The target was an acetyltransferase from Bacteroidaceae. Its site spanned strands, loops and neighbouring helices, mixing charged side chains with aromatic and aliphatic patches.

Target sequence: MQKRFNLQPGAIADLPRMQQTFEASVRQMCNRDYTEAQLDAWIGRATPSRWEELLTGDLQFLLAEEEATKALAGFTSINTQGYLHSMFVHPDYQRQGVATLLLNAAEAFARKHDAPSVHSEVSLTAQPFFTAKGYHIIKEQTVNIHPESLQNAVMEKQL

Starting nanobody: QVQLVETGGGLVQAGGSLRLSCAASGRTSRIMTMAWFRQAPGTEREFVALITTNGKTAYADSVKGRFVISRDNDKNMAYLQMNSLKSEDTAIYYCGAALGNYYYPEEISLSIFYWGQGTQVTVSS

Predicted complex (target, then binder):
Amino acid sequence: MQKRFNLQPGAIADLPRMQQTFEASVRQMCNRDYTEAQLDAWIGRATPSRWEELLTGDLQFLLAEEEATKALAGFTSINTQGYLHSMFVHPDYQRQGVATLLLNAAEAFARKHDAPSVHSEVSLTAQPFFTAKGYHIIKEQTVNIHPESLQNAVMEKQL
Amino acid sequence: QVQLVETGGGLVQAGGSLRLSCAASGRTSRIMTMAWFRQAPGTEREFVALITTNGKTAYADSVKGRFVISRDNDKNMAYLQMNSLKSEDTAIYYCGAALGNYYYPEEISLSIFYWGQGTQVTVSS
């Protein structure tokens, strides 16, 4: 049977499974494009206080759960201005339409709030997915995540 | 296609105050973080303060307690209130804007997408 996924809002109670998903995704999917030291820095920035700031700020978190197991397959976050902050799919759920489901939901949220576009700082790893979904690079950049620096790109889609 | 214009610089005596303004125009809906940086002669441009769209702020240690950043999202303005000025605060002050929300000084230094032209602040003893 083909797996089915349900969307639901994320909350602080979901933090442990969101953190596990983020770490697994970064560790297992991004190692083609970043060094181990860069991935360590990226994961290490996600402290408990950082998560609390993200979850209590202006971001709406959206979770994709597998219907049968209730396992978290991925999550995204976006604010009402169309700034998509995060999107991570658990490695066990790759190539099952989870990223597309999450992106469609984030874009619907942005449209609901009359945002003119969605933009995001997109990792080297995720850029091909966003390009396939109609996003264009508007800036390539380097972000300091002590003690490392990581390349990404700001990508944008008009709604 | 965002332009940033700083105003409010000038000459001030040590212990005095200045208020800098940064006006953003153009496609300002992309701007998530606004920040101030400064550069004294012979030094690298250094972070001063940042403010996100939802009002989260961070400051360089050298200015904490003396400088206050604020913003008016409706007017696309950022402000830097500089109090208890010291000679070491003498620099060109630059407004910067980033397309993401950056909550920590170390994240923003290479992430500024738009820069203003700068305004000179000179603190005399």

Residues were numbered sequentially along each chain, not by an antibody scheme. All structures and binding effects were computed, not measured.

The first candidate put glutamine in place of Met32, a CDR1 residue that lay against the target's Gln81, Tyr83 and His119. Following this substitution, the complex showed improved predicted binding, and the candidate became the current lead. Gln32 kept both ring contacts and hydrogen-bonded to target Asn79, suggesting that an amide suited this partly polar spot.

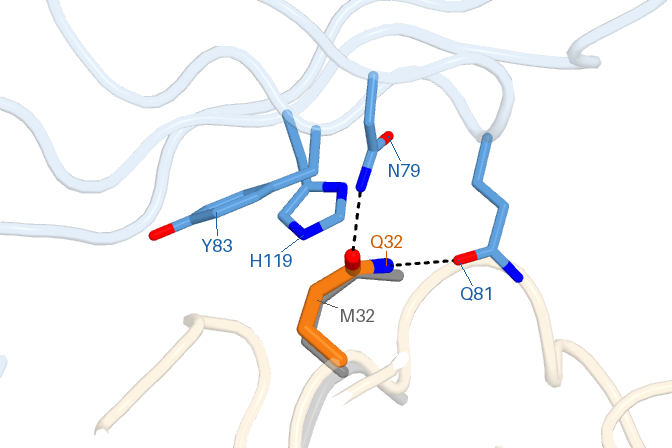
Glutamine (orange) in place of Met32 (gray), with target Asn79, Gln81, Tyr83 and His119 in blue. The close-ups each come from a single predicted structure, whose polar contacts are dashed; a bond that most other predictions lack is treated as absent in the text.

Next came serine in place of CDR3's Leu110, which only grazed target Lys139, Thr142 and Asn144. With this applied, modelled binding went up, and the serine was kept. It hydrogen-bonded to the target backbone at Thr142 and Asn144, probably a better use of the position than a loosely packed hydrophobe.

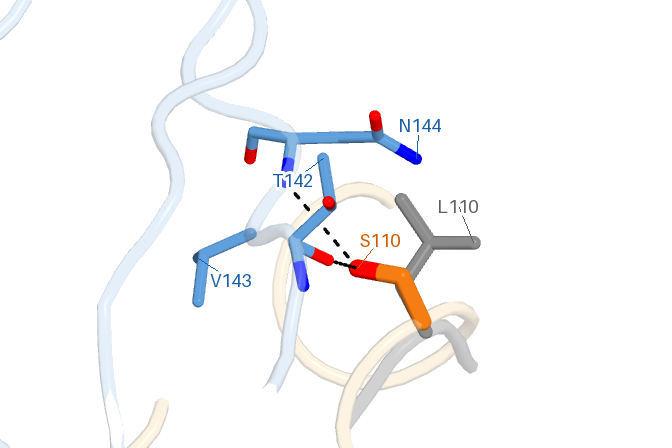
Serine in place of Leu110, beside target Thr142, Val143 and Asn144.

Arginine was tried in place of CDR3's Gly100, which lightly touched target Tyr83 and Glu121. Against the target, this variant showed a large loss in predicted affinity and was dropped. Arg100 formed a salt bridge with Glu121 but approached the target's positive Arg45 and Arg50, and binder Asn101 lost its backbone hydrogen bond to Tyr83. Crowding and repulsion may have outweighed the new bridge.

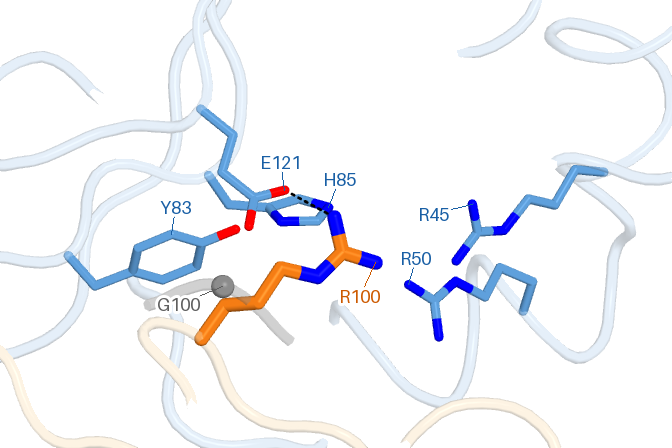
Arginine in place of Gly100, among target Arg45, Arg50, Tyr83 and Glu121.

One candidate combined aspartate in place of CDR1's Ser29, which rested on target Pro116, with phenylalanine in place of CDR3's Tyr102, which hydrogen-bonded to target Glu121 and Gln141. Following both, predicted binding was severely impaired, and the lead stood. Lacking the hydroxyl, Phe102 relocated among target Arg50, Glu53, Leu54, Leu59, Tyr83 and His85, while binder Tyr103 bonded to Glu121. That rearrangement was a plausible cause, though neither substitution was tested alone.

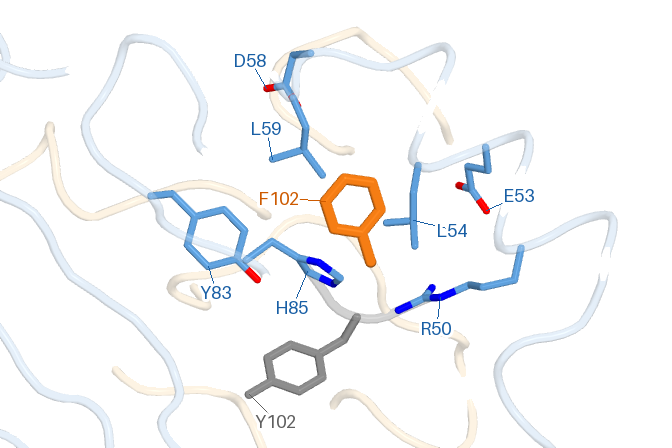
Phenylalanine in place of Tyr102, with target Arg50, Leu54, Tyr83 and His85.

Histidine in place of Gly100, near target Tyr83 and Glu121, was paired with aspartate in place of CDR3's Ile112, whose backbone bonded to target Lys139. When these were applied, computed binding fell steeply, and neither was kept. His100 hydrogen-bonded to Glu121 and Asp112 retained the backbone bond, but the binder shifted and CDR2 lost its hydrogen bonds to target Asp58. Position 100 again seemed short of room, although the aspartate may have contributed.

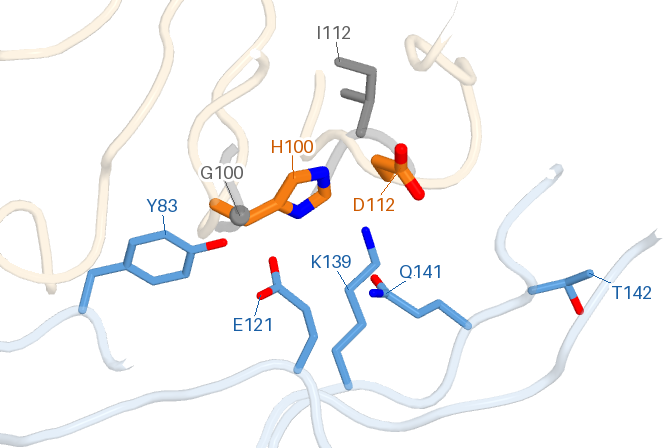
Histidine in place of Gly100 and aspartate in place of Ile112, with target Tyr83, Glu121 and Lys139.

Alanine in place of Ser29, next to target Pro116, gave essentially no change in predicted affinity and was not adopted. Ala29 met the same proline, so the hydroxyl appeared dispensable.

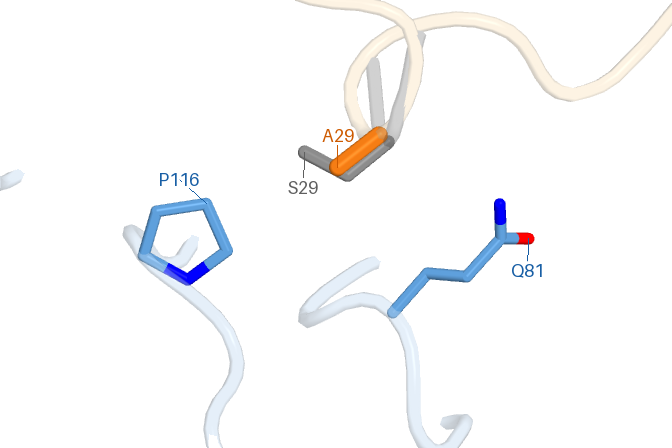
Alanine in place of Ser29, near target Gln81 and Pro116.

Within CDR3, tyrosine went in place of Asn101, which touched target Tyr83 and made a backbone hydrogen bond to it, and alanine in place of Phe113, which leaned on target Lys139. Following these substitutions, the complex showed improved modelled binding, and both entered the current lead. Tyr101 kept the backbone bond, hydrogen-bonded to target Asp58 and Asn79, and nestled against Leu59, Tyr83 and His85, while Ala113 still reached Lys139. A ring with a polar tip probably suited this mixed pocket, but its share of the gain was not isolated.

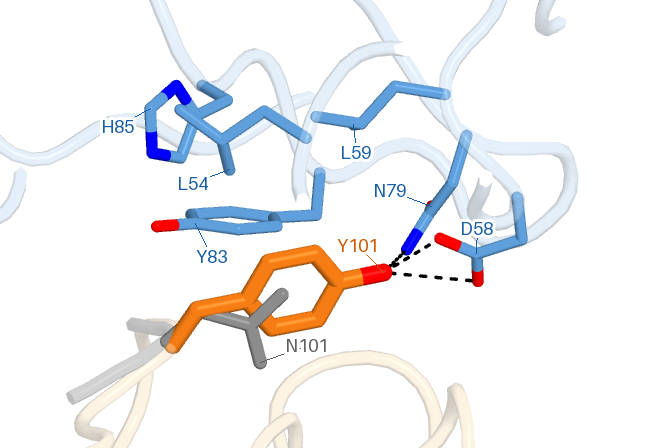
Tyrosine in place of Asn101, among target Asp58, Leu59, Asn79, Tyr83 and His85.

Asparagine in place of CDR2's Thr52, which had no consistent target contact, came with arginine in place of Tyr102, the partner of target Glu121 and Gln141. With the pair applied, predicted binding rose, and both were carried forward. Arg102 formed a salt bridge with Glu121, and binder Tyr104 and Glu106 gained contacts with target Arg45. Asn52 still had no steady partner, so charge pairing was the likelier explanation, though an indirect effect remained possible.

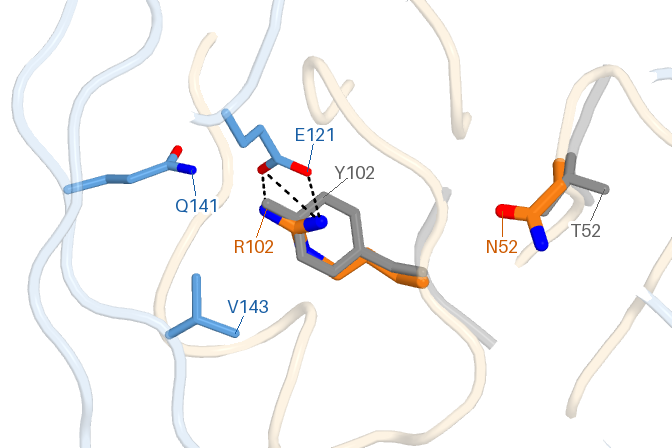
Arginine in place of Tyr102 and asparagine in place of Thr52, with target Glu121, Gln141 and Val143.

Another candidate had lysine in place of CDR1's Arg30 and arginine in place of CDR3's Leu99. Both original residues made backbone hydrogen bonds to target His119; Arg30 also met target Ile138 and paired with Glu156, while Leu99 touched target Val154. The variant showed a large loss in computed affinity and was discarded. The binder sat in a different pose, with Lys30 disengaged and Arg99 only brushing target Gly57, Asp58 and Thr80. Placing a charge at a hydrophobic contact, losing arginine's reach, or both may have dislodged it.

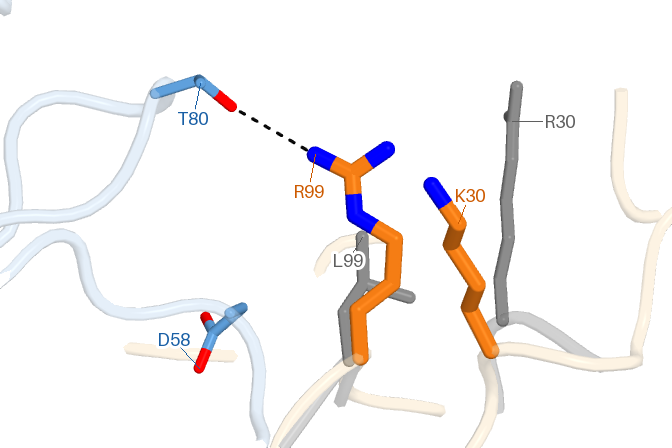
Arginine in place of Leu99 and lysine in place of Arg30, binders superimposed, with target Asp58 and Thr80.

Glycine in place of Arg30 and serine in place of Arg102 altered the residues paired with target Glu156 and Glu121, respectively. Following this, predicted binding was greatly impaired, and the lead kept its arginines. Gly30 held only the backbone bond to target His119, and Ser102 made no lasting contact. Losing the salt bridges probably mattered, though their separate costs were unknown.

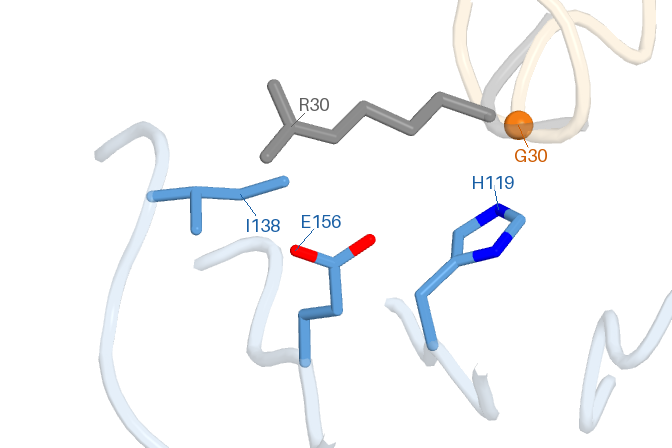
Glycine in place of Arg30, beside target His119, Ile138 and Glu156.

When asparagine was put in place of Ser29, on target Pro116, modelled binding stayed about flat, and the lead was retained. Asn29 added hydrogen bonds to target Ser117 and the backbone of Gln81, which perhaps only replaced bonds to water.

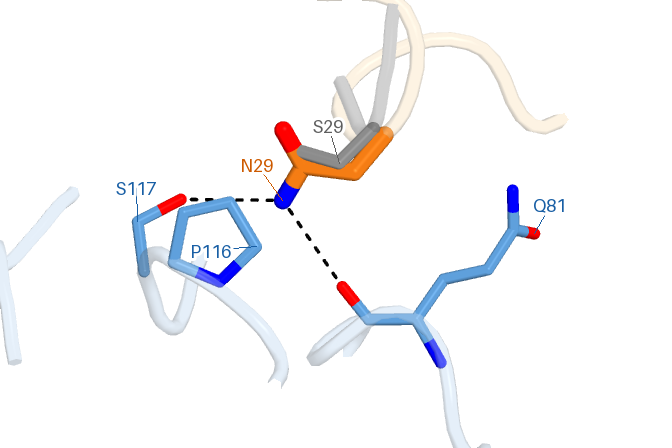
Asparagine in place of Ser29, with target Gln81, Pro116 and Ser117.

Phenylalanine in place of Leu99, which contacted target His119 and Val154, brought no real change in predicted affinity and was set aside. The ring spread across target His119, Ile138, Lys139 and Val154 with the backbone bond intact, suggesting that leucine already supplied enough hydrophobic contact.

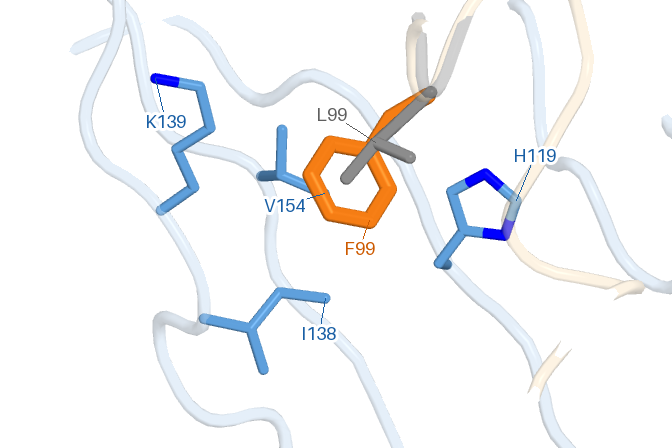
Phenylalanine in place of Leu99, with target His119, Ile138, Lys139 and Val154.

Leucine went in place of CDR2's Thr53, which skimmed target Asp58, Asn79 and Gln81. Afterwards the complex showed roughly unchanged computed binding, so threonine stayed. Leu53 settled against Gln81, a polar partner that probably offered a hydrophobe little.

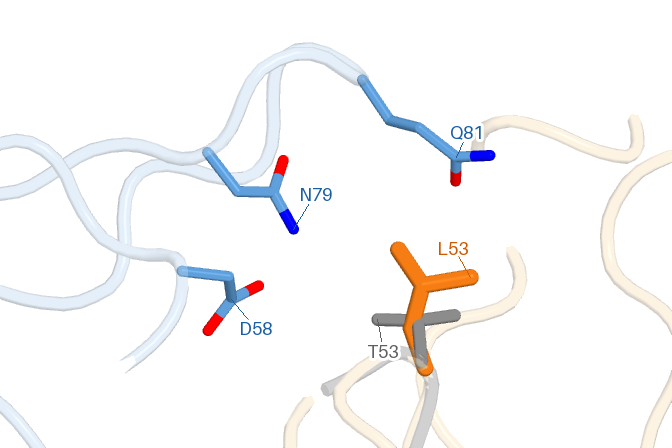
Leucine in place of Thr53, near target Asp58, Asn79 and Gln81.

Isoleucine in place of CDR1's Arg27, which paired with target Glu156, accompanied arginine in place of CDR3's Glu107, which paired with target Arg45 and touched Val143. With both applied, predicted binding dropped sharply, and the candidate was rejected. The binder could not be placed reliably, so no new contacts could be read. Removing both salt bridges and setting a positive charge near Arg45 was a possible cause.

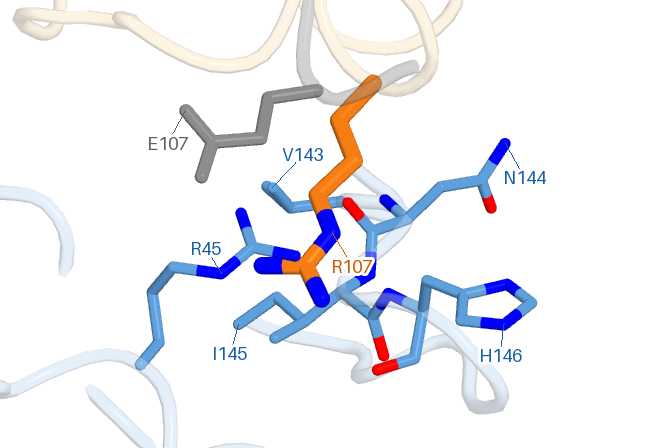
Arginine in place of Glu107, overlaid on the lead's pose, with target Arg45, Val143 and Asn144.

Tyrosine in place of CDR2's Lys56, which scarcely reached target Glu53, left expected affinity about the same and was not kept. The ring lay against Glu53, apparently a contact of little weight.

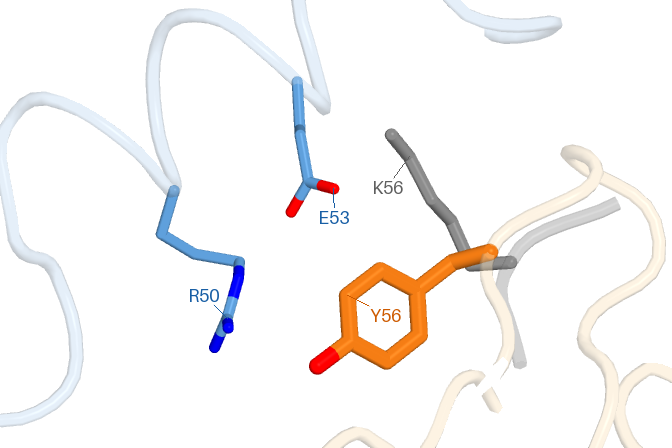
Tyrosine in place of Lys56, near target Arg50 and Glu53.

Phenylalanine in place of Ser29, on target Pro116, was combined with threonine in place of CDR3's Ser111, at the fringe of target Gln141, Thr142 and Val143. Following these, modelled binding was largely unchanged, and neither was adopted. Phe29 stayed on the proline and Thr111 pressed against Gln141 and Val143, but binder Arg27 and Ser110 lost their links to target Glu156 and Asn144, respectively. Gains and losses may have cancelled.

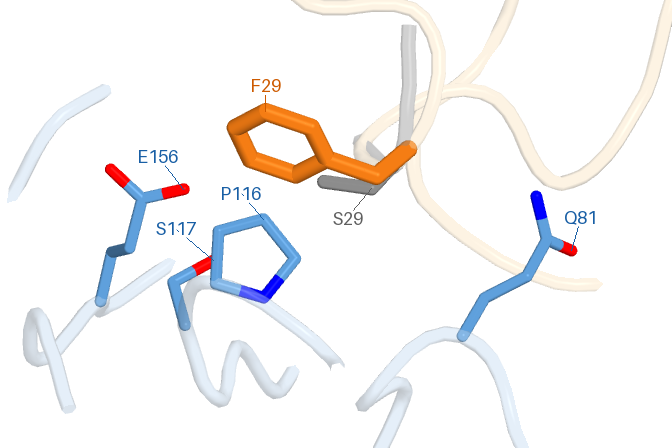
Phenylalanine in place of Ser29, with target Gln81, Pro116, Ser117 and Glu156.

With glutamate in place of Ser29, the neighbour of target Pro116, predicted binding stayed about level, and the current lead stood. Glu29 kept that contact despite the like charge of target Glu156 nearby, again suggesting a tolerant position.

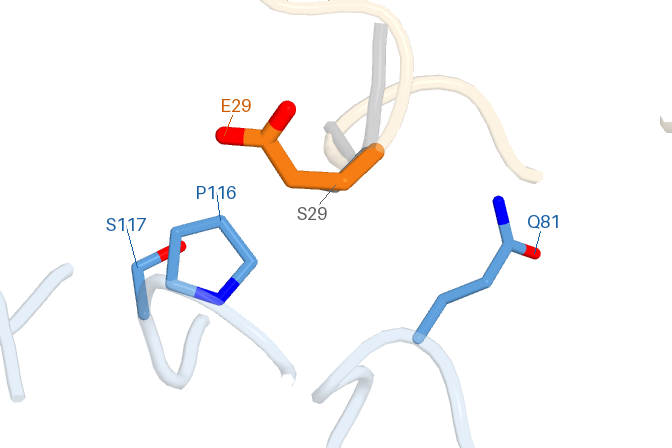
Glutamate in place of Ser29, near target Gln81, Pro116 and Ser117.

The best design overall was the eighth candidate, carrying Gln32, Asn52, Tyr101, Arg102, Ser110 and Ala113. Its predicted binding was far better than the starting nanobody's, and its interface was modelled with confidence.

Final sequence: QVQLVETGGGLVQAGGSLRLSCAASGRTSRIQTMAWFRQAPGTEREFVALINTNGKTAYADSVKGRFVISRDNDKNMAYLQMNSLKSEDTAIYYCGAALGYRYYPEEISSSIAYWGQGTQVTVSS

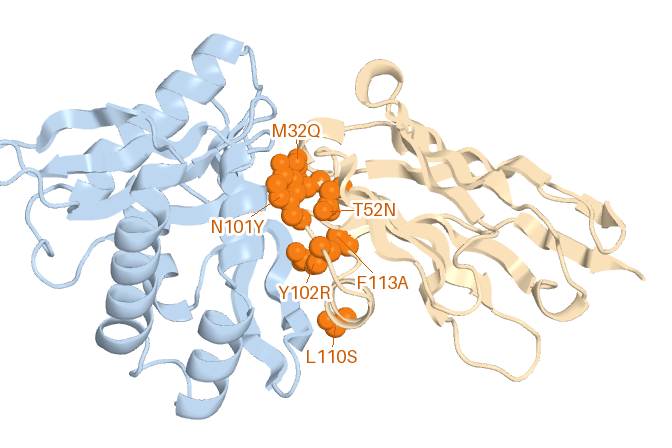
The final complex, with the target pale blue, the binder pale orange and the substituted side chains as orange spheres.

The predictions favored an interface carried by CDR1 and CDR3 with matched charges: binder arginines at 27 and 30 facing target Glu156, arginine at 102 facing target Glu121, and glutamates at 106 and 107 facing target Arg45. They also favored glutamine at 32 and tyrosine at 101 around target Asn79 and Tyr83, a hydrophobe at 99 against target Val154, glycine at 100, and a small hydroxyl-bearing residue at 110 to bond with the target backbone. The substitutions tried at binder positions 29, 53 and 56 offered no predicted gain. The clearest thing to avoid was a bulky side chain at 100. On the evidence of paired substitutions, the predictions also disfavored charging position 99, leaving 102 unable to bond with target Glu121, and removing or reversing the charges that formed salt bridges.